The target was an H-NS histone family protein from Thiohalocapsa marina, or possibly one domain of it.

Target sequence: MELEHLSVDELRQRKLEMEQQQAEMDRLLAQKLRETRRDFVRELRDLIEARGYSVEEIGEQLAGRRRGGGGAQPSGKYYVDPQDPDNVYKRGPLPGWLKDKMRADGYDPDNKAQRDDYKASHLTLVEG

The site had two parts: a helical face carrying Phe40, Leu44, Leu47, Ile48, Arg51, Tyr53 and Leu62, and a loop running from Lys90 to Pro95, with Lys99 and Arg115 nearby. The binder was a 93-residue helical minibinder.

Starting sequence: SEEEEEIEEILLLIILVIIELLDLKKNADKISIEELKEKLKKIVEFIAENLKGFDVNPKDWIEEIDEDKDPEEVKEFIEALINELAKFFNELQ

Modelled complex:
Amino acid sequence: MELEHLSVDELRQRKLEMEQQQAEMDRLLAQKLRETRRDFVRELRDLIEARGYSVEEIGEQLAGRRRGGGGAQPSGKYYVDPQDPDNVYKRGPLPGWLKDKMRADGYDPDNKAQRDDYKASHLTLVEG
Amino acid sequence: SEEEEEIEEILLLIILVIIELLDLKKNADKISIEELKEKLKKIVEFIAENLKGFDVNPKDWIEEIDEDKDPEEVKEFIEALINELAKFFNELQ
Repeated sequence: MELEHLSVDELRQRKLEMEQQQAEMDRLLAQKLRETRRDFVRELRDLIEARGYSVEEIGEQLAGRRRGGGGAQPSGKYYVDPQDPDNVYKRGPLPGWLKDKMRADGYDPDNKAQRDDYKASHLTLVEG
Repeated sequence: SEEEEEIEEILLLIILVIIELLDLKKNADKISIEELKEKLKKIVEFIAENLKGFDVNPKDWIEEIDEDKDPEEVKEFIEALINELAKFFNELQ
């Protein structure tokens, strides 16, 4: 039945029914979100513990390894940002500070030759 | 939401990858350097295929790993990779 043919009372009733349906859908959605979050947390804990780790150990890795990594400085040859001595780089994935500096200076951090050139020309090489 | 479900999946994958890297680091002195490199390269390939939004350079990383002469150099790569994965995890949550 088209809504424009309904009486005032019929329109009010239909609106109430629609509001009740929306409230029930909102309730079901909230329930599913709570269940999904509990499942995610449980799955994460189970994964960590099944592999022989504790949540505490993994949390320390996620906190940036201030306590677990030991020394802050790499051994051997590494590069230092002359503008901030806390910014060091030796190998592996480029840290955000280095990608940011390269982009600000017009270098492409996805290009190997440009990364090598940037390290040689803009960073200080320290030998361990 | 659909976006939140995708993020939660990526967060789980990051934790799984960190755990695999920690396991590999713990066993680094118990296996040959060739096996260590091969296992690490497989993890790099998994990251490149599955961790959307993580800045990955798999060809260059694999070349860097192949040049390593002893397990200590490979462990340094593993540690650097764990650090960047942890940063990515924290950016997402």

Its first helix lay along the helical face, its third and fourth helices met the loop, and the end of the fourth reached Leu62. All structures and binding outcomes here were predicted by a model, and none was measured in an assay. Each trial made substitutions in the parent, the best design up to that point, and they were kept only if they improved on it.

## Trial 1: E4A and F77I

The binder's Glu4, in helix 1, only grazed the target's Leu33, while Phe77, in helix 4, lay against Arg91, Gly92 and Pro93. With E4A and F77I, predicted binding was weaker than the parent's. Ala4 made no lasting contact, Ile77 reached only Arg91, and the binder shifted, taking its Leu81 off Pro93. Isoleucine probably covered the loop less well than a flat ring, though the substitutions were not separated.

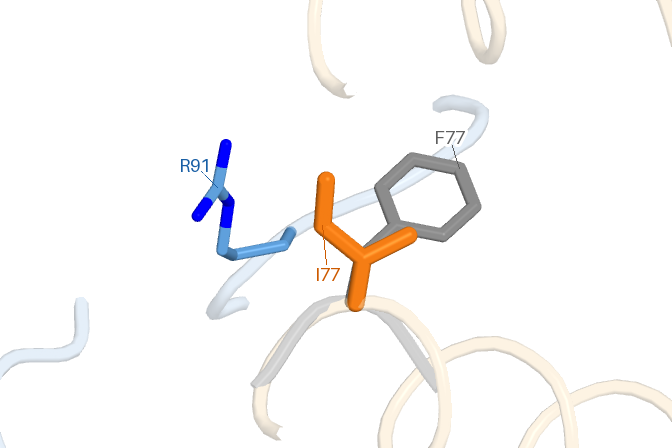
F77I beside the target's Arg91, with the old binder laid onto the new pose; the old side chain is gray, the new one orange and target residues blue. Here and below, any dashes link polar atoms that lie close in one sampled model; only those that persist from model to model count as bonds in the text.

## Trial 2: E84R

Glu84, in binder helix 4, rested against the target's Pro93. Under E84R, predicted affinity fell sharply, and the binder could no longer be placed reliably. A positive charge may have been unwelcome so near the target's Lys99, but there were no trustworthy contacts to confirm it.

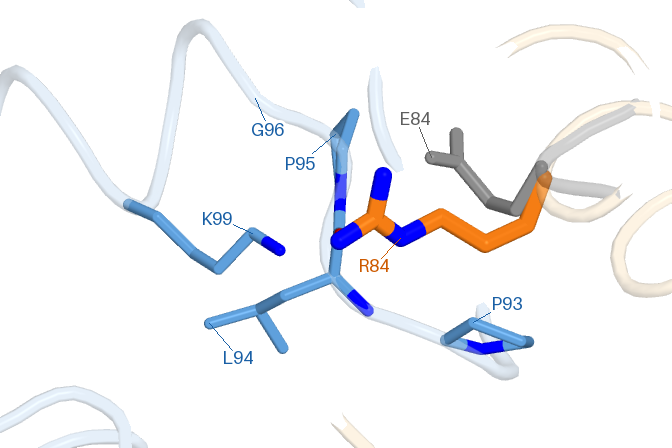
E84R laid onto the earlier pose, with target residues Pro93 to Gly96 and Lys99.

## Trial 3: F77E

F77E put a carboxylate in place of the binder ring that covered the target's Arg91, Gly92 and Pro93. The complex was likely far looser than the parent's, and no dependable binding mode emerged. Glutamate might pair with arginine, but it would be a poor cover for glycine and proline. As with isoleucine, losing the aromatic face seemed the likely cost.

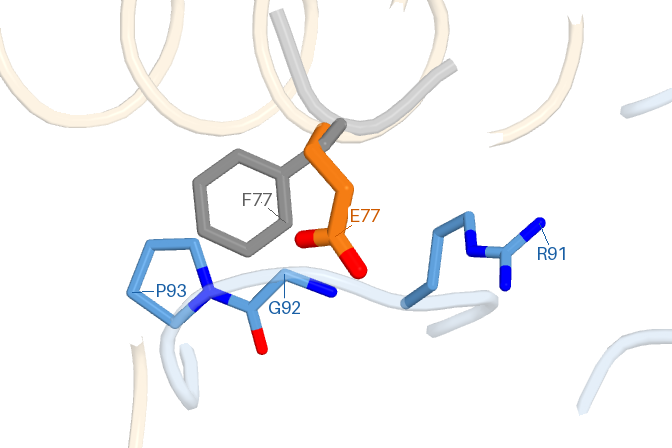
F77E with the target's Arg91, Gly92 and Pro93.

## Trial 4: I19S and E84T

The binder's Ile19, in helix 1, nestled among the target's Leu47, Ile48, Arg51 and Tyr53, and Glu84 touched Pro93. Modeling suggested that with I19S and E84T the binder lost much of its affinity. Its position on the target became uncertain. Serine would leave a largely hydrophobic pocket underfilled, and threonine lacks glutamate's charge and reach, so either could have been responsible.

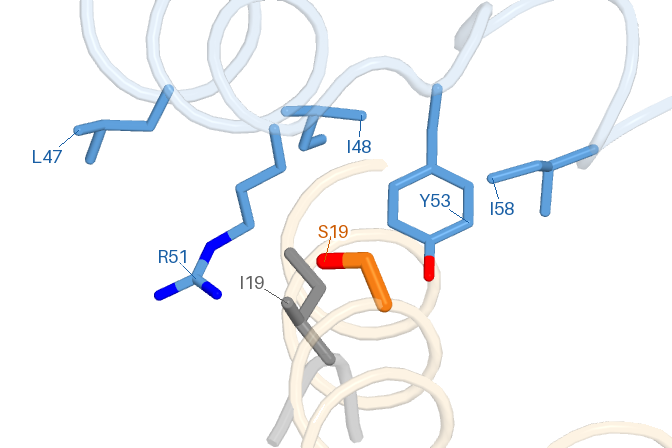
I19S with the target's Leu47, Ile48, Arg51, Tyr53 and Ile58.

## Trial 5: E76D and I82L

In binder helix 4, Glu76 hydrogen-bonded to the target's Ser75, lay against Lys90 and Arg91, and formed a salt bridge with Lys90. Ile82 just brushed Gln61. The predicted outcome of E76D and I82L was an improvement, and this design became the parent.

Asp76 gave up Ser75 but kept the other contacts, and Leu82 settled against Gln61. Elsewhere, the binder's Ile15 left Ile58 and its Leu22 left Gln61. A shorter acid may have held the salt bridge with less flexibility, or leucine, which favors helices, may have fitted better.

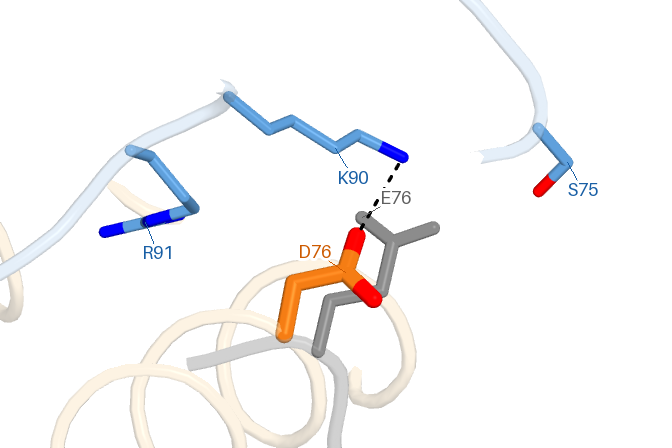
E76D with the target's Ser75, Lys90 and Arg91.

## Trial 6: K26V and D60E

The binder's Lys26, in helix 1, leaned on the target's Tyr53, and Asp60, in helix 3, paired with Arg115. Given K26V and D60E, the binder was expected to bind far less strongly. Glu60 kept the salt bridge, while Val26 had no stable contact. Losing lysine's long chain from the tyrosine ring was the visible difference, but the longer acid could also have been costly.

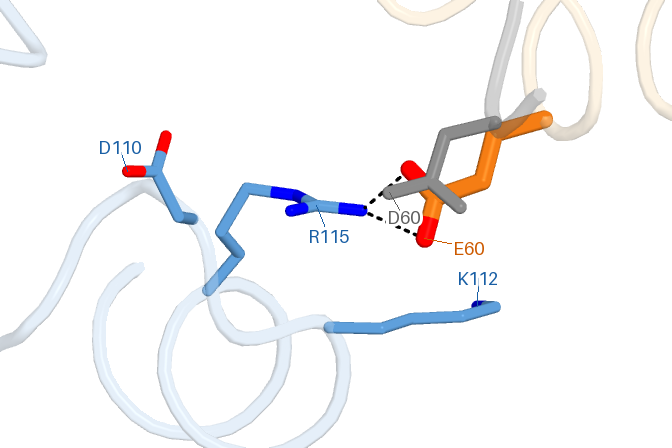
D60E with the target's Asp110, Lys112 and Arg115.

## Trial 7: E8Q and A80S

Glu8, in binder helix 1, lay against the target's Phe40, and Ala80, in helix 4, skimmed Arg91, Gly92 and Pro93. With E8Q and A80S, predicted binding was about equivalent, so the parent stayed. Gln8 kept Phe40, suggesting that this contact needed no charge. Ser80 hydrogen-bonded to the Arg91 backbone, perhaps only repaying the cost of taking its hydroxyl out of water.

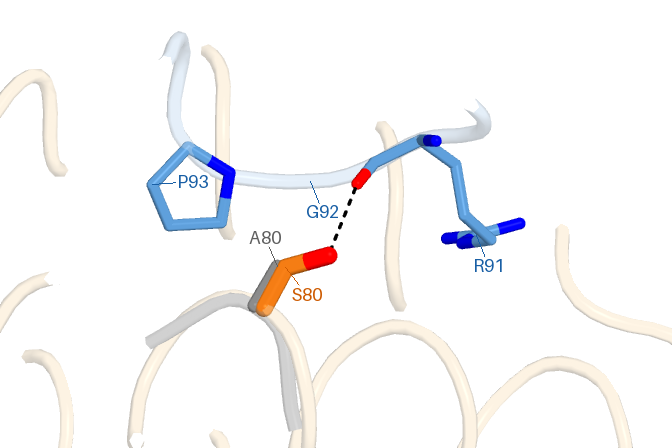
A80S with the target's Arg91, Gly92 and Pro93.

## Trial 8: L22F

The binder's Leu22, in helix 1, touched the target's Tyr53. Under L22F, computed affinity went down. Yet Phe22 kept Tyr53 and also reached Ile58, Gln61 and Arg66, while the binder's Leu82 gained a backbone hydrogen bond to Gln61. The contacts did not explain the loss, although the ring may have been a crowded fit.

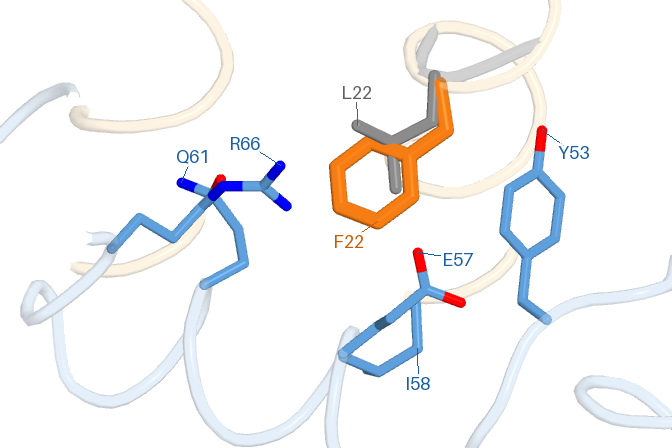
L22F with the target's Tyr53, Glu57, Ile58, Gln61 and Arg66.

## Trial 9: E20D

E20D shortened the acid in binder helix 1 that formed a salt bridge with the target's Arg51. The complex was likely about as tight as the parent's, and the substitution was not kept. Asp20 held the bridge, though it sat near the like charge of the target's Asp26. Either acid apparently sufficed for Arg51.

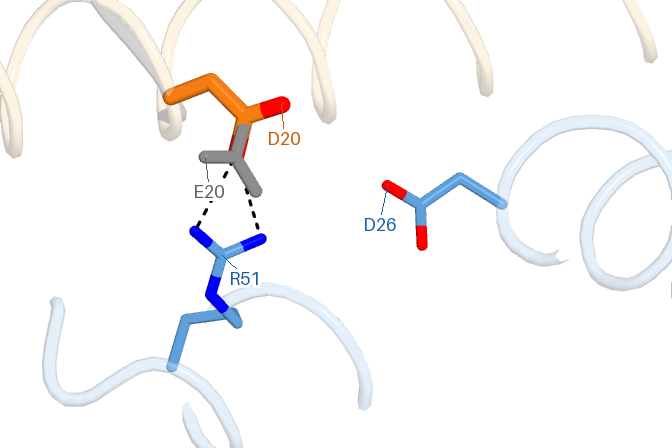
E20D with the target's Asp26 and Arg51, the old binder laid onto the new pose.

## Trial 10: E84D

In this parent, the binder's Glu84 made only glancing contact with the target's Pro93, Leu94 and Pro95. Modeling suggested that upon E84D the binder lost a great deal of affinity. Asp84 pressed against Pro93, while the binder's Phe77 and Leu81 both came off it. A carboxylate held closer to the helix may have disturbed this nonpolar cluster. Arginine and aspartate had each failed alone, suggesting that both charge and length mattered.

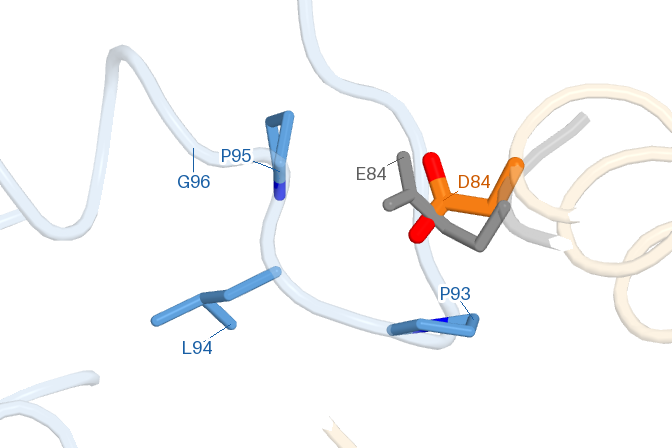
E84D with the target's Pro93, Leu94, Pro95 and Gly96.

## Trial 11: D55P and D60S

Asp55, in a binder loop, paired with the target's Lys99 while lying near the like-charged Asp110, and Asp60 paired with Arg115. The predicted outcome of D55P and D60S was a large loss. Pro55 scarcely reached Lys99, and Ser60 offered Arg115 only a hydrogen bond. A new salt bridge from the binder's Glu67 to Lys112 did not compensate. Removing acids from this basic surface probably hurt, and proline may also have strained the loop.

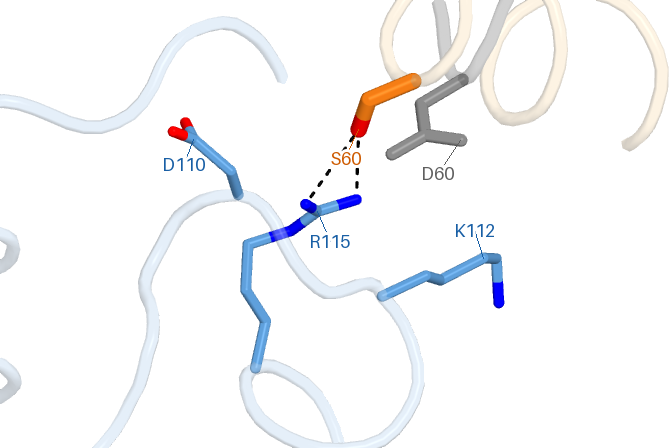
D60S with the target's Asp110, Lys112 and Arg115.

## Trial 12: D68Y

Asp68, in the loop before binder helix 4, formed a salt bridge with the target's Arg91. With D68Y, the binder was expected to bind more strongly, and this design became the parent.

Tyr68 lay against Arg91, which now formed salt bridges with the binder's Glu73 and Asp76 and lost contact with its Glu64 and Phe77. An aromatic ring can stack on an arginine's flat, charged end while leaving the edges free for acids. The arginine probably gained a ring partner this way without going short of countercharge.

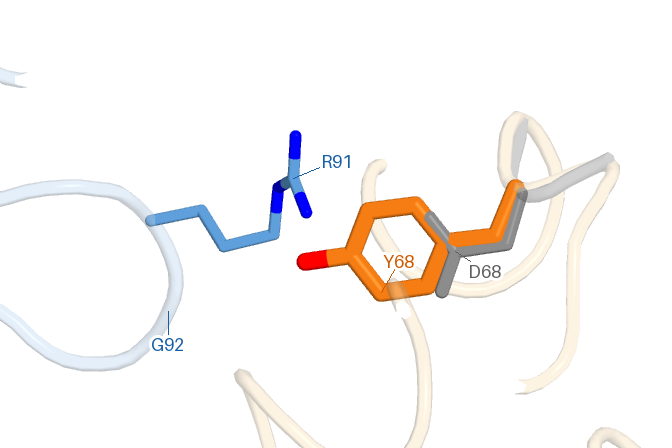
D68Y with the target's Arg91 and Gly92.

## Trial 13: E73K and A80F

The binder's Glu73, in helix 4, now lay against the target's Arg91 and paired with its charge, while Ala80 sat lightly over Arg91, Gly92 and Pro93. With E73K and A80F, predicted binding was far weaker, and the model found no convincing placement. Lysine would repel Arg91, and phenylalanine might not fit where alanine and serine had. Either could have sufficed.

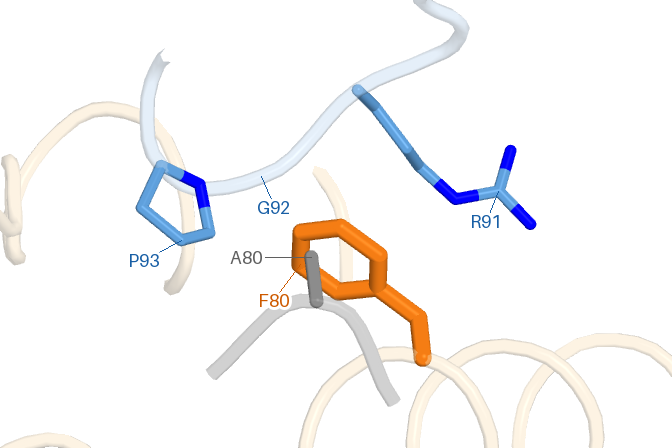
A80F with the target's Arg91, Gly92 and Pro93.

## Trial 14: W61F and E64N

In binder helix 3, Trp61 rested on the target's Pro93, and Glu64 hydrogen-bonded to the Gly92 backbone. Under W61F and E64N, modeled affinity dropped steeply. Phe61 touched Gly92, Pro93, Leu94 and Arg115, and Asn64 moved to Lys112. The backbone bond disappeared, and the binder's Asp60 lost Arg115 and came near the like-charged Asp110. The smaller side chains seemed to have rearranged this region at the expense of its polar pairings.

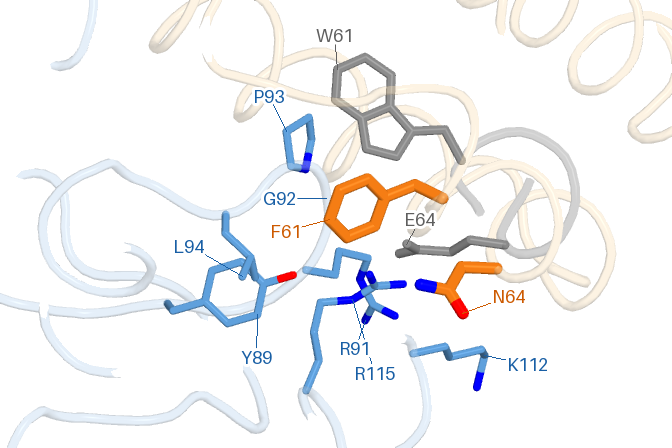
W61F and E64N with target residues including Gly92, Pro93, Leu94, Lys112 and Arg115.

## Trial 15: L16A and E20K

The binder's Leu16, in helix 1, lightly touched the target's Leu47 and Arg51, and Glu20 paired with Arg51. With L16A and E20K, the complex was likely looser than the parent's. Ala16 had no persistent contact, and Lys20 paired with the target's Asp26 instead. The binder shifted, its Glu8 and Leu11 leaving Phe40 and its Leu12 leaving Leu44. The new salt bridge apparently could not make up for a poorly seated helix.

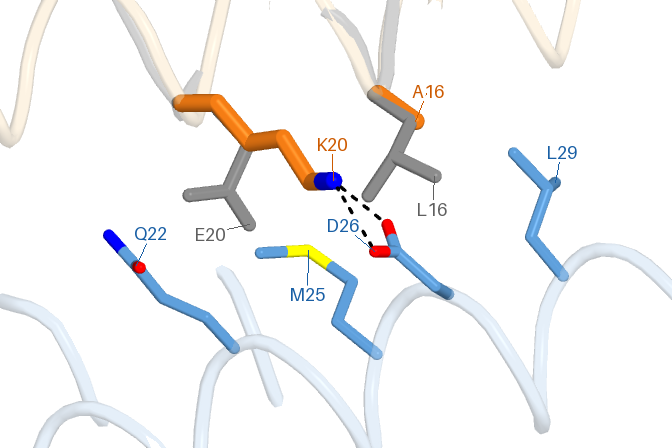
E20K and L16A with the target's Gln22, Met25, Asp26 and Leu29, the old binder laid onto the new pose.

## Trial 16: L22I and D55K

The binder's Leu22 lay against the target's Tyr53, and Asp55 paired with Lys99, close to Asp110. Modeling suggested that upon L22I and D55K the binder lost affinity. Ile22 kept Tyr53, but Lys55 gave up the salt bridge and approached the positive Arg103. The charge reversal was the more obvious suspect, though isoleucine's branching might have contributed.

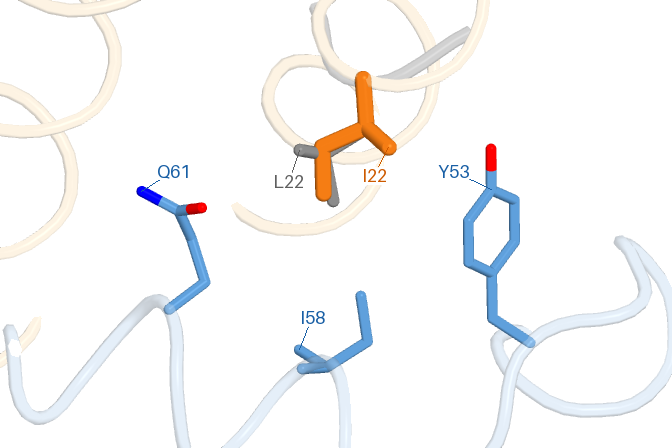
L22I with the target's Tyr53, Ile58 and Gln61.

## Trial 17: E64A and L82A

The binder's Glu64 hydrogen-bonded to the backbone of the target's Gly92, and Leu82 rested on Gln61. The computed outcome of E64A and L82A was a loss. Neither alanine held a contact, and the binder's Glu8 and Leu11 came off Phe40, as did its Asp23 off the Tyr53 ring. Trimming supports on both parts of the site may have loosened helix 1 indirectly.

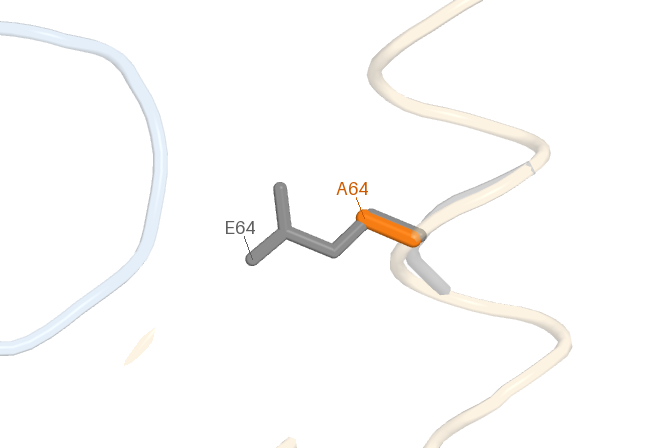
E64A, with the old binder laid onto the new pose and no target residue near enough to be drawn.

## Trial 18: L22F

L22F was tried again, now alongside Tyr68, replacing the binder leucine that touched the target's Tyr53. The binder was expected to bind less strongly. Phe22 again reached Tyr53, Ile58, Gln61 and Arg66, and Leu82 regained its backbone bond to Gln61, but the binder's Leu12 lost Leu44. In both backgrounds, a broader footprint did not seem to mean a better fit.

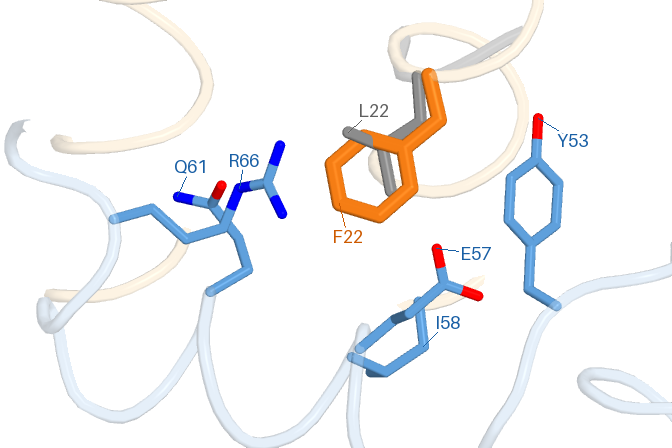
L22F with the target's Tyr53, Glu57, Ile58, Gln61 and Arg66.

## Trial 19: E8Q and L12R

In binder helix 1, Glu8 touched the target's Phe40, and Leu12 lay against Phe40, Glu43 and Leu44. With E8Q and L12R, predicted binding was stronger than the parent's, and both were kept.

Gln8 stayed on Phe40. Arg12 formed a salt bridge with Glu43 and lay along Leu44 and Leu47, while the binder's Ile15 lost Leu44. Arginine plausibly suited this border, its stem covering the leucines and its tip meeting the acid. E8Q had been part of a neutral pair earlier, which pointed toward L12R without isolating it.

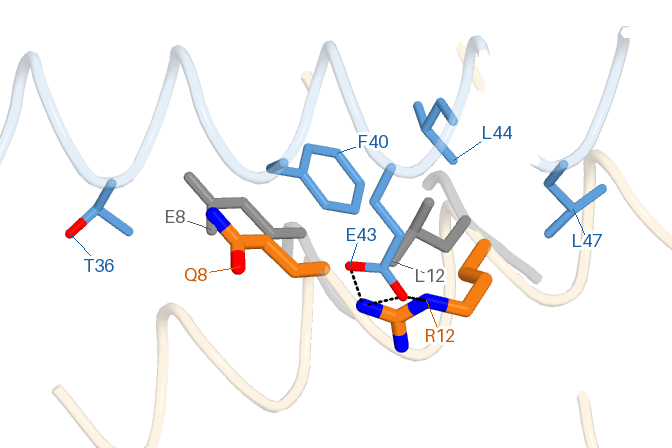
L12R and E8Q with the target's Thr36, Phe40, Glu43, Leu44 and Leu47.

## What the target wanted

The best design carried E8Q, L12R, D68Y, E76D and I82L. Its predicted binding was far better than the starting design's, and its interface was modeled with confidence.

Final sequence: SEEEEEIQEILRLIILVIIELLDLKKNADKISIEELKEKLKKIVEFIAENLKGFDVNPKDWIEEIDEYKDPEEVKDFIEALLNELAKFFNELQ

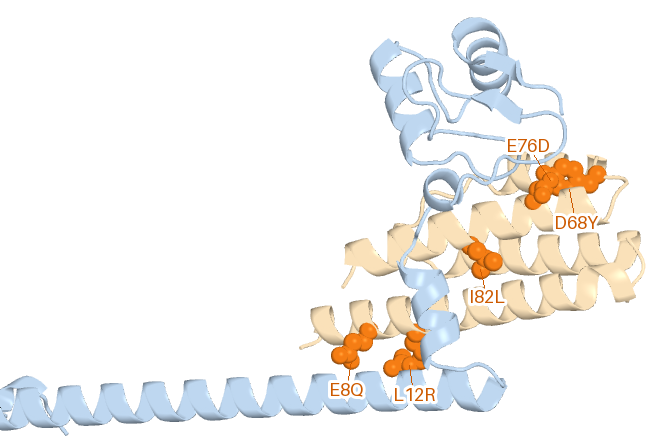
The final complex, with the target pale blue, the binder pale orange and side chains that differ from the start as orange spheres.

On the target's helical face, the predictions favored aliphatic side chains at binder positions 15, 16, 19 and 22, bordered by complementary charges: arginine at 12 for Glu43 and either acid at 20 for Arg51. The binder's Asp23 also held Arg51 and Tyr53, and Lys26 flanked that ring. Leu82 met the target's Gln61, while Ala86, Phe89 and Asn90 met Leu62. Several of these positions were never varied, or only in pairs.

At the target's loop, the predictions favored nonpolar cover for Pro93 from the binder's Trp61, Phe77 and Leu81, with a small residue at 80 and glutamate at 64 and 84. Arg91 was best served by tyrosine at 68 with acids at 73 and 76, and Lys99 and Arg115 by aspartates at 55 and 60.

The predictions argued against positive charges facing this basic region, against giving up the ring at 77 or shortening Glu84, and against phenylalanine at 22, despite the contacts it added.